Designing a minibinder against the bacterial sulfurtransferase TusB

Target sequence: MLVIVKSGPDTAEGKRGVKLARDMAADLVLIQNGAYFAQQERLGGYCGRAYVLADDIRLRGVKESEMEMNIRIIDYANFVDLMSENDKVVGMF

Starting binder sequence: QKRYDFVKLTKEDLKEYGFDGLSDDQIAYMGFEQDGELYAVVIIRKKNNAVYAADLESPEPVFIKIADSFKDFLLNFDFDLFKISDYKIDKSLN

Folding the sequences together gives this model.
Amino acid sequence: MLVIVKSGPDTAEGKRGVKLARDMAADLVLIQNGAYFAQQERLGGYCGRAYVLADDIRLRGVKESEMEMNIRIIDYANFVDLMSENDKVVGMF
Amino acid sequence: QKRYDFVKLTKEDLKEYGFDGLSDDQIAYMGFEQDGELYAVVIIRKKNNAVYAADLESPEPVFIKIADSFKDFLLNFDFDLFKISDYKIDKSLN
């Protein structure tokens, strides 16, 4: 199961999406303002795989040194592959 | 209330809507509803990341290009303003 979060940690939508991903032990893709969830300690204790779009961290000034170590930086082609590989895809929060 | 639920649809799911045109190079997602019926679905072509709507009301598979890339789709496309009749039919996709 893959969950797509596009809304930031300051939004009810973004928080709801991350909570769903935790509750389902899903994999998580952070896009747009959801990229701010990649910053230190916002995803702490996450059991699934977490991904963030490279373009979205760059545009928002999120430095890799500010990110959780286990978040994988991906491009749009990788994102499409993740959606293809998962039987269930839920978003966009 | 606007839904942004991204739901992957299988070939079997699409057959229940009368569409048998999904190839292995394509990913089908949630689309456009009227009165609780899907009349079009978003398709991503994996080879080039181009985005199409598949017309589920047509007796033949009909593909309408709605974005040149998945990035452009996510940044610019408005599901609420989409009318499949505003686009040219692209039969070359099949």

The site on TusB includes a helix running through Y76, F79, V80, M83 and S84, and the strand from K88 to M92 that leads to the terminal F93. Below, TusB residues are marked "target"; all others belong to the 94-residue binder. All structures and binding changes are computed, not measured in the lab. Each mutant is made from, and compared with, the incumbent, the best design so far.

Y29 rests against target M83 and V89, and helix residue L74 against target Y76 and F79. Is Y29→F + L74→F good or bad for binding? Neither, by prediction, so the incumbent stays. The binder shifts: F74 also reaches target I31, while F29 has no lasting contact. Gains and losses may cancel.

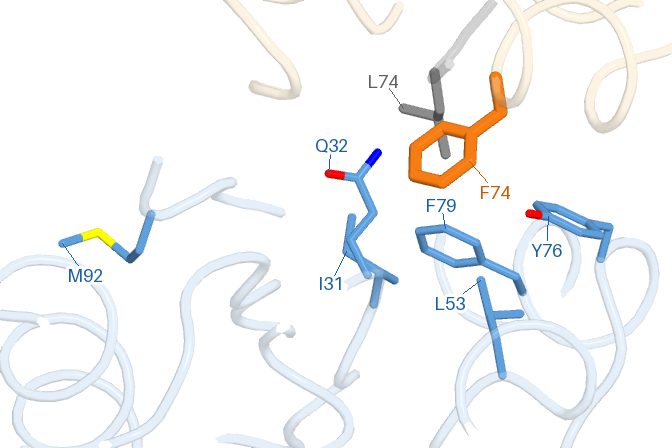
L74→F near target I31, Y76 and F79, with the old side chain gray, the new one orange and target residues blue. These views use one predicted model apiece and draw its polar contacts as dashes; the discussion ignores those that don't recur across predictions.

In the first strand, D5 grazes target G91, while K8 touches target V89 and hydrogen-bonds to the backbone of target S84 and N86. True or false: D5→Q + K8→Q weakens binding? True, predicted binding falls. Q5 meets target V90, and Q8 makes a backbone bond with target D87. Losing lysine's hydrogen bonds may contribute.

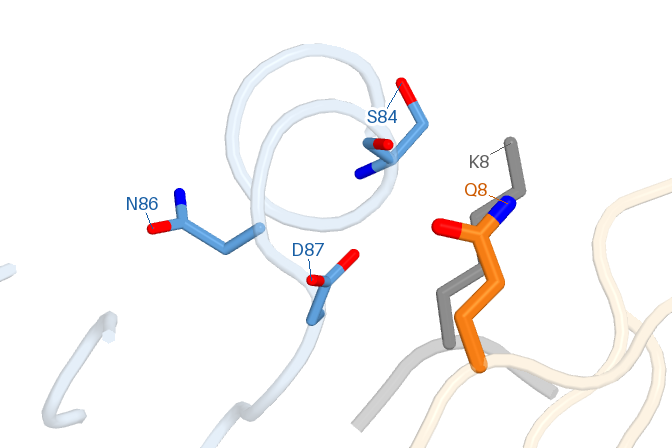
K8→Q near target S84, N86 and D87, with the old binder overlaid on the new pose.

Y4 lies against target M92. F6 contacts target I4 and M83 and pairs backbones with target G91. Should you prioritize Y4→F + F6→I? No, modelled binding drops. F4 now pairs with target G91 and I6 with target V89, suggesting that the strand slides along. I27 and Y29 lose contacts with the target helix, a possible cost.

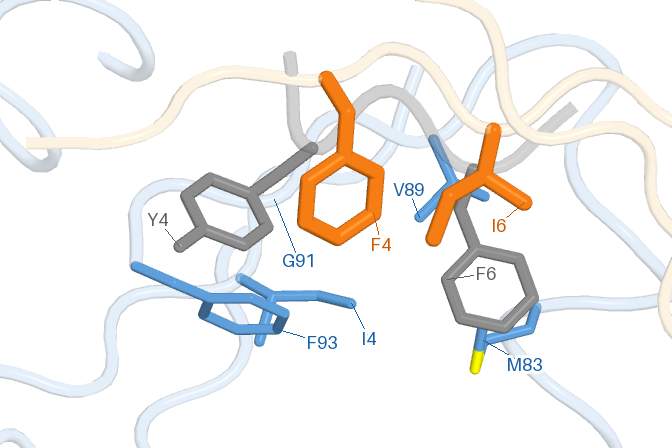
Y4→F + F6→I near target V89, G91 and F93, with the old binder overlaid.

Y4 touches target M92, while loop residue D35 has no stable partner. Is Y4→K + D35→G good or bad for binding? Neither: the prediction barely moves, and the incumbent stays. K4 only brushes target G91, suggesting that the tyrosine ring is dispensable.

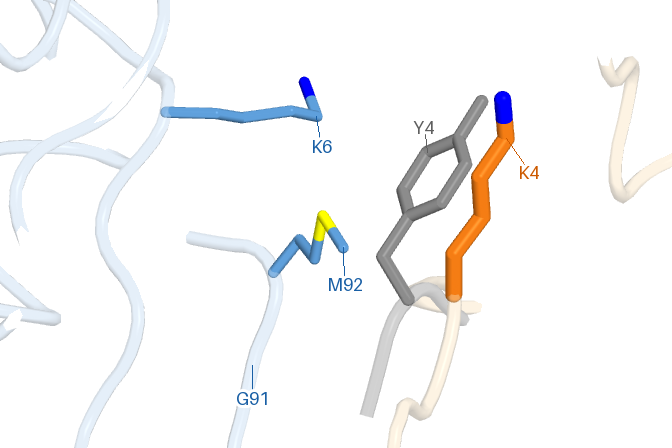
Y4→K near target K6, G91 and M92.

F6 sits against target I4, M83 and G91, and L74 against target Y76 and F79. True or false: F6→Y + L74→V makes a weaker binder? True, as modelled. Y6 pairs with target V89, and V74 gains a backbone hydrogen bond to target Q32 but leaves target F79. Reduced hydrophobic packing is a plausible cause.

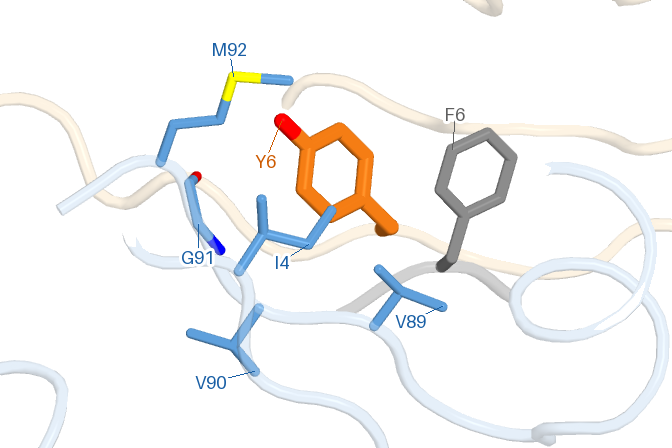
F6→Y near target I4, V89 and G91, with the old binder overlaid.

I27, in the second strand, contacts target V80 and S84, while F6 covers target I4, M83 and G91. Does F6→V + I27→H deserve priority? No, predicted binding falls sharply. The binder cannot be placed reliably, so there are no new contacts to interpret. A smaller side chain and a more polar one may cover this largely hydrophobic surface poorly.

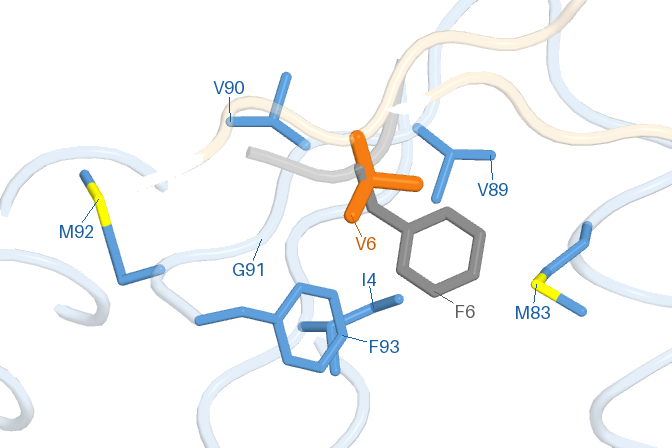
F6→V with target I4, M83 and G91.

Y4 leans on target M92, and V7 skims target V89. Is Y4→Q + V7→T good or bad for binding? Good: predicted binding rises, and this mutant becomes the incumbent. Q4 pairs backbones with target G91 and touches target F93, while T7 grazes target D87. This strand alignment may help, but F4 makes the same contacts in a losing mutant, so they cannot be the whole explanation.

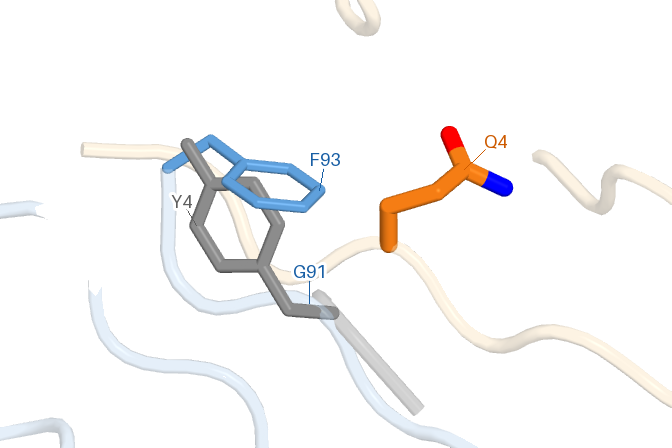
Y4→Q near target G91 and F93, with the old binder overlaid.

Q1 nestles among target E13, M92 and F93, hydrogen-bonding to the target M92 backbone. R3 spans target V90 and M92, near the like-charged target K88. True or false: Q1→G + R3→I weakens binding? True, and the computed loss is large. G1 scarcely makes contact, and I3 keeps only target M92. The lost contacts probably outweigh any relief from charge repulsion.

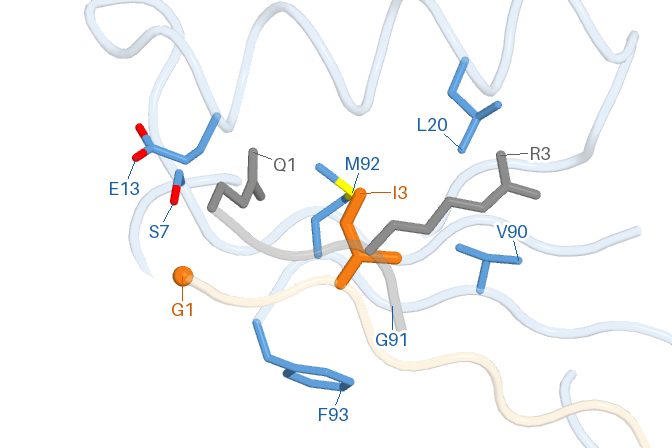
Q1→G + R3→I near target E13, V90, M92 and F93.

Neither Q26, in the second strand, nor loop residue R45 consistently touches the target. Should you prioritize Q26→M + R45→K? No, binding is predicted to be much weaker. Neither new residue engages the target, and L74 gains target I31. The contacts do not explain this result.

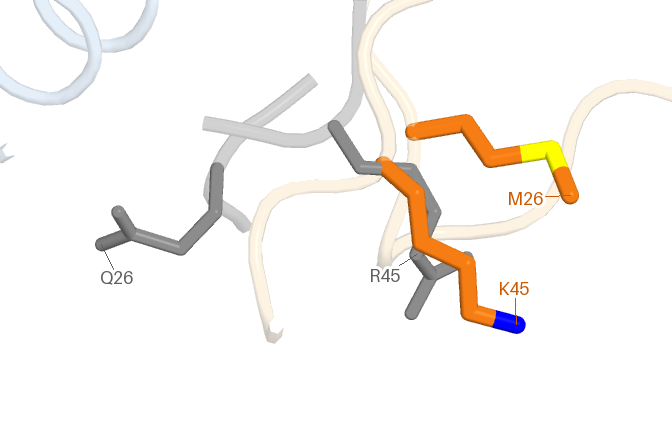
Q26→M + R45→K, with the old binder overlaid and no target residue close enough to draw.

I44, in the third strand, presses on target V80 and M83, while loop residue S92 has no regular contact. Is I44→D + S92→T good or bad for binding? Good, by prediction, and both mutations join Q4 and T7 in the new incumbent. Neither new residue holds a target contact, but R45 gains a salt bridge with target D81, and N49 meets target V80. The benefit may therefore come indirectly, through neighbours.

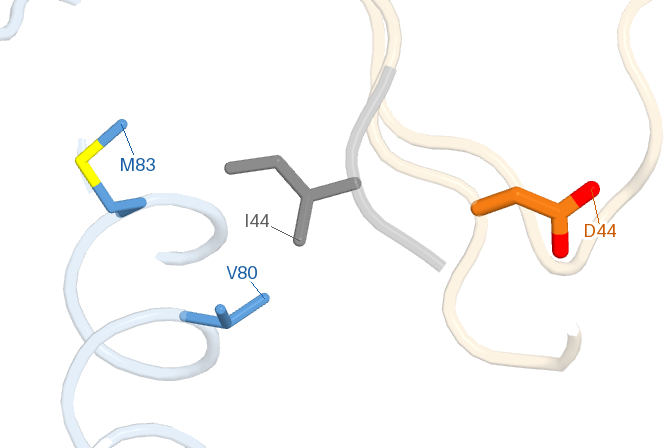
I44→D near target V80 and M83.

Q1 hydrogen-bonds to the backbone of target E13 and M92. Helix residue K71 forms a salt bridge with target D55 and touches target Y76. True or false: Q1→M + K71→T makes a weaker binder? True, far weaker in the prediction. M1 touches target E13 and R16, and T71 retains only target Y76. Methionine lacks glutamine's amide and threonine lacks lysine's charge, so either lost polar interaction could matter.

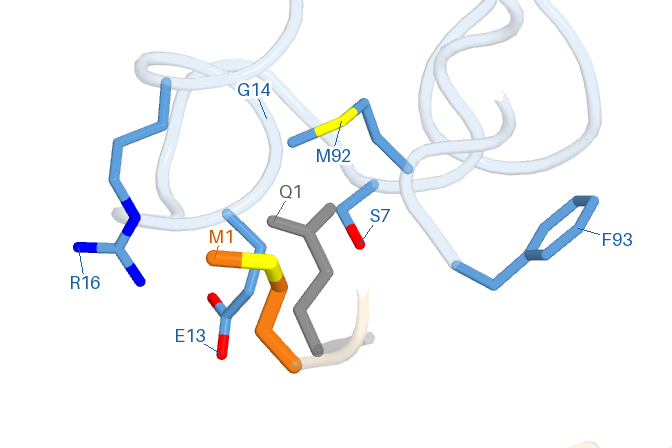
Q1→M near target E13, R16 and M92.

R3 lies across target V90 and M92, and F6 now pairs with target V89. Is R3→V + F6→I worth prioritizing? No, expected binding declines. I6 preserves the pairing, but V3 touches target F93 instead, and Q1 loses its hydrogen bonds. Arginine's long side chain may help seat the binder's N-terminus, though the missing ring could also count.

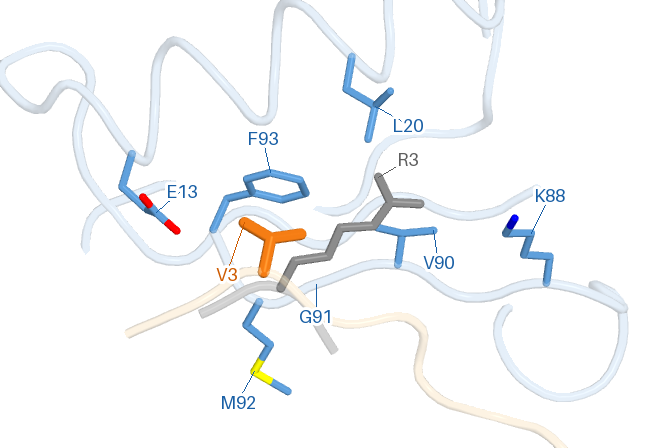
R3→V near target V90, M92 and F93.

F6 rests on target V89, while K8 bonds to the backbone of target S84 and D87. Is F6→D + K8→R good or bad for binding? Bad, with a large predicted loss. The binder shifts, D6 loses the strand pairing and Q1 loses its hydrogen bonds, although R8 bonds to the backbone of target M83, S84 and N86. A carboxylate probably suits this hydrophobic stretch poorly.

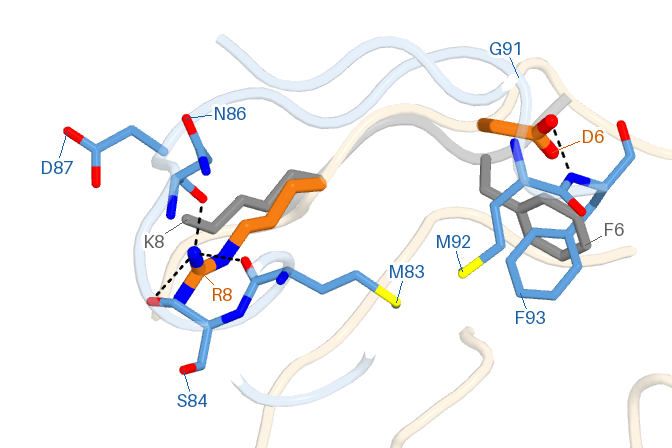
F6→D + K8→R near target M83, S84, N86 and G91, with the old binder overlaid.

F6 pairs with target V89, and T7 lightly touches target D87. True or false: F6→Y + T7→I weakens binding? True, modelled binding drops steeply. Both positions keep their contacts, yet Q1 loses target E13 and its bond to target M92. The local contacts give no explanation, though the effect may travel along the strand.

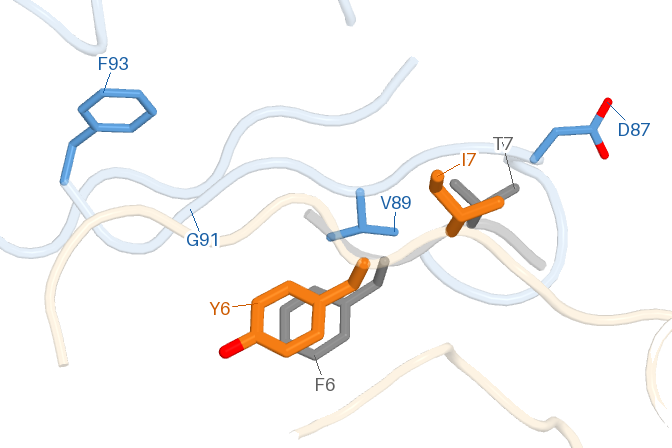
F6→Y + T7→I near target D87, V89 and G91.

In the second helix, F70 covers target F79, V80 and M83, and L75 brushes target Q32. Should you prioritize F70→W + L75→N? There is no particular reason to: predicted binding is about the same, and the incumbent stays. W70 keeps the same partners, and N75 hydrogen-bonds to target Q32. The patch appears to accept a larger ring.

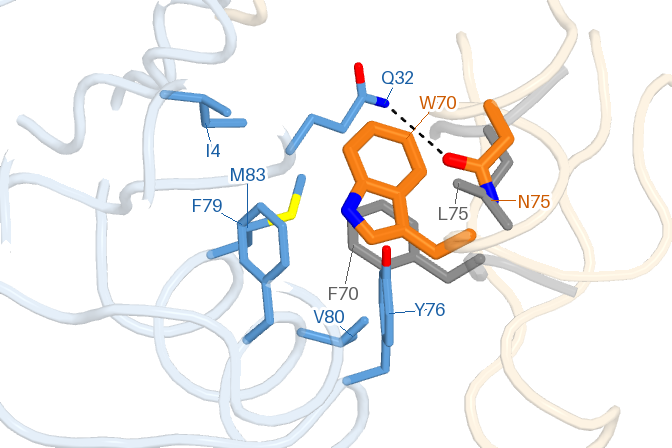
F70→W + L75→N near target Q32, F79, V80 and M83.

Q4 pairs with target G91 and touches target F93, while D5 now forms a salt bridge with target K88. Is Q4→I + D5→Q good or bad for binding? Bad, as computed. I4 keeps glutamine's contacts, but Q5 moves to target V90, and Q1 trades its bond to target E13 for one to target S7. The lost charge pair is a likely contributor.

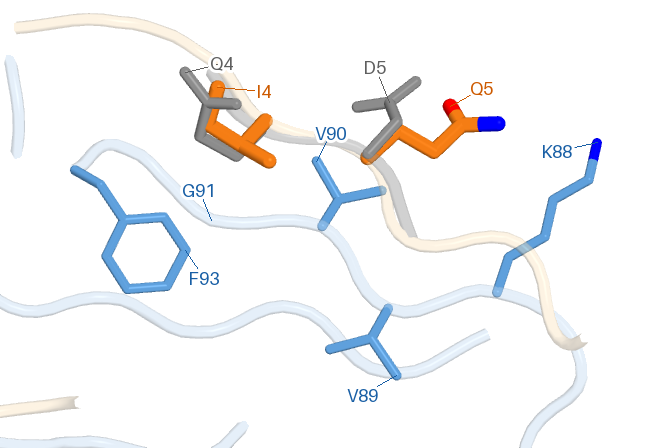
Q4→I + D5→Q near target K88, V90, G91 and F93.

R3 contacts target V90 and M92 close to target K88, and Q4 meets target G91 and F93. True or false: R3→E + Q4→K makes a weaker binder? True, by prediction, despite removing a like-charge pair. K4 retains glutamine's contacts, E3 keeps only target V90, and Q1 loses its hydrogen bonds. At position 3, reach may matter more than charge.

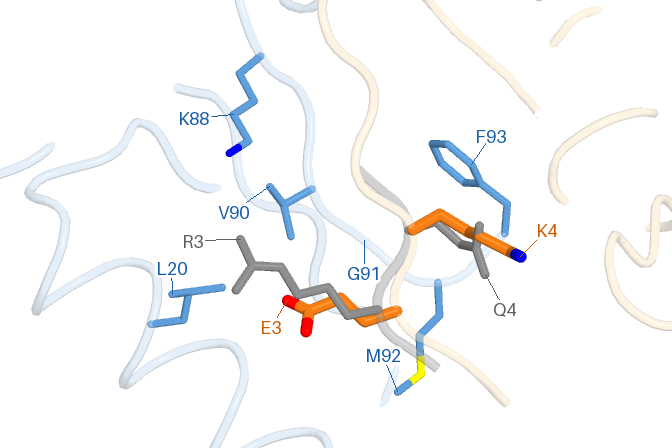
R3→E + Q4→K near target K88, V90, G91 and M92.

I27 touches target S84, and L74 sits among target Y76, F79 and F93. Does I27→V + L74→F deserve priority? Not particularly: expected binding hardly changes, so the incumbent stays. V27 keeps its contact and F74 adds target I31, while Q1 leaves target M92 and F93 and bonds to target R16. New contacts may offset those lost.

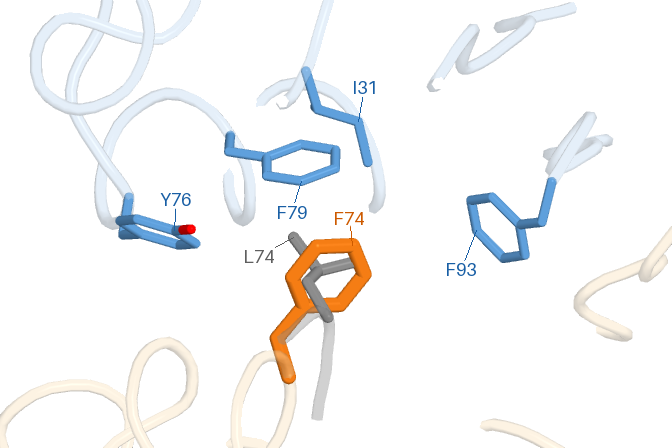
L74→F near target I31, Y76, F79 and F93.

The best design carries Y4→Q + V7→T + I44→D + S92→T. It has a confidently modelled interface and is predicted to bind far better than the starting binder.

Final sequence: QKRQDFTKLTKEDLKEYGFDGLSDDQIAYMGFEQDGELYAVVIDRKKNNAVYAADLESPEPVFIKIADSFKDFLLNFDFDLFKISDYKIDKTLN

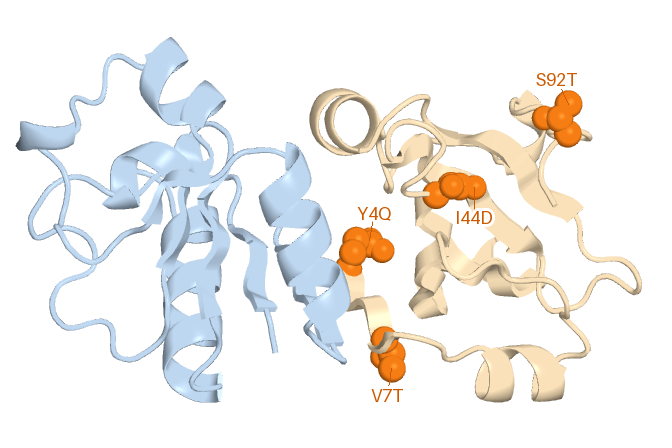
The final complex, with the target pale blue, the binder pale orange and side chains that differ from the start as orange spheres.

Against TusB, the predictions favor a binder that runs along the target's last strand, with the backbones of K2, Q4, F6 and K8 bonded to target F93, G91, V89 and D87, respectively. The preferred side chains are a hydrogen-bonding glutamine at 1, a long arginine at 3, an aspartate at 5 facing target K88, phenylalanine at 6 and lysine at 8. Polar Q4 and T7 are favored as a pair.

Over the target helix, the predictions favor bulky hydrophobic residues, with phenylalanine or tryptophan at 70 and leucine or phenylalanine at 74. Salt bridges flank these, from K71 to target D55 and from R45 to target D81, the latter appearing with D44 and T92.

The predictions argue against shortening Q1 or R3, neutralizing D5, K8 or K71, or replacing F6, even with tyrosine. Every mutation comes with a partner, so these preferences for single positions remain inferences.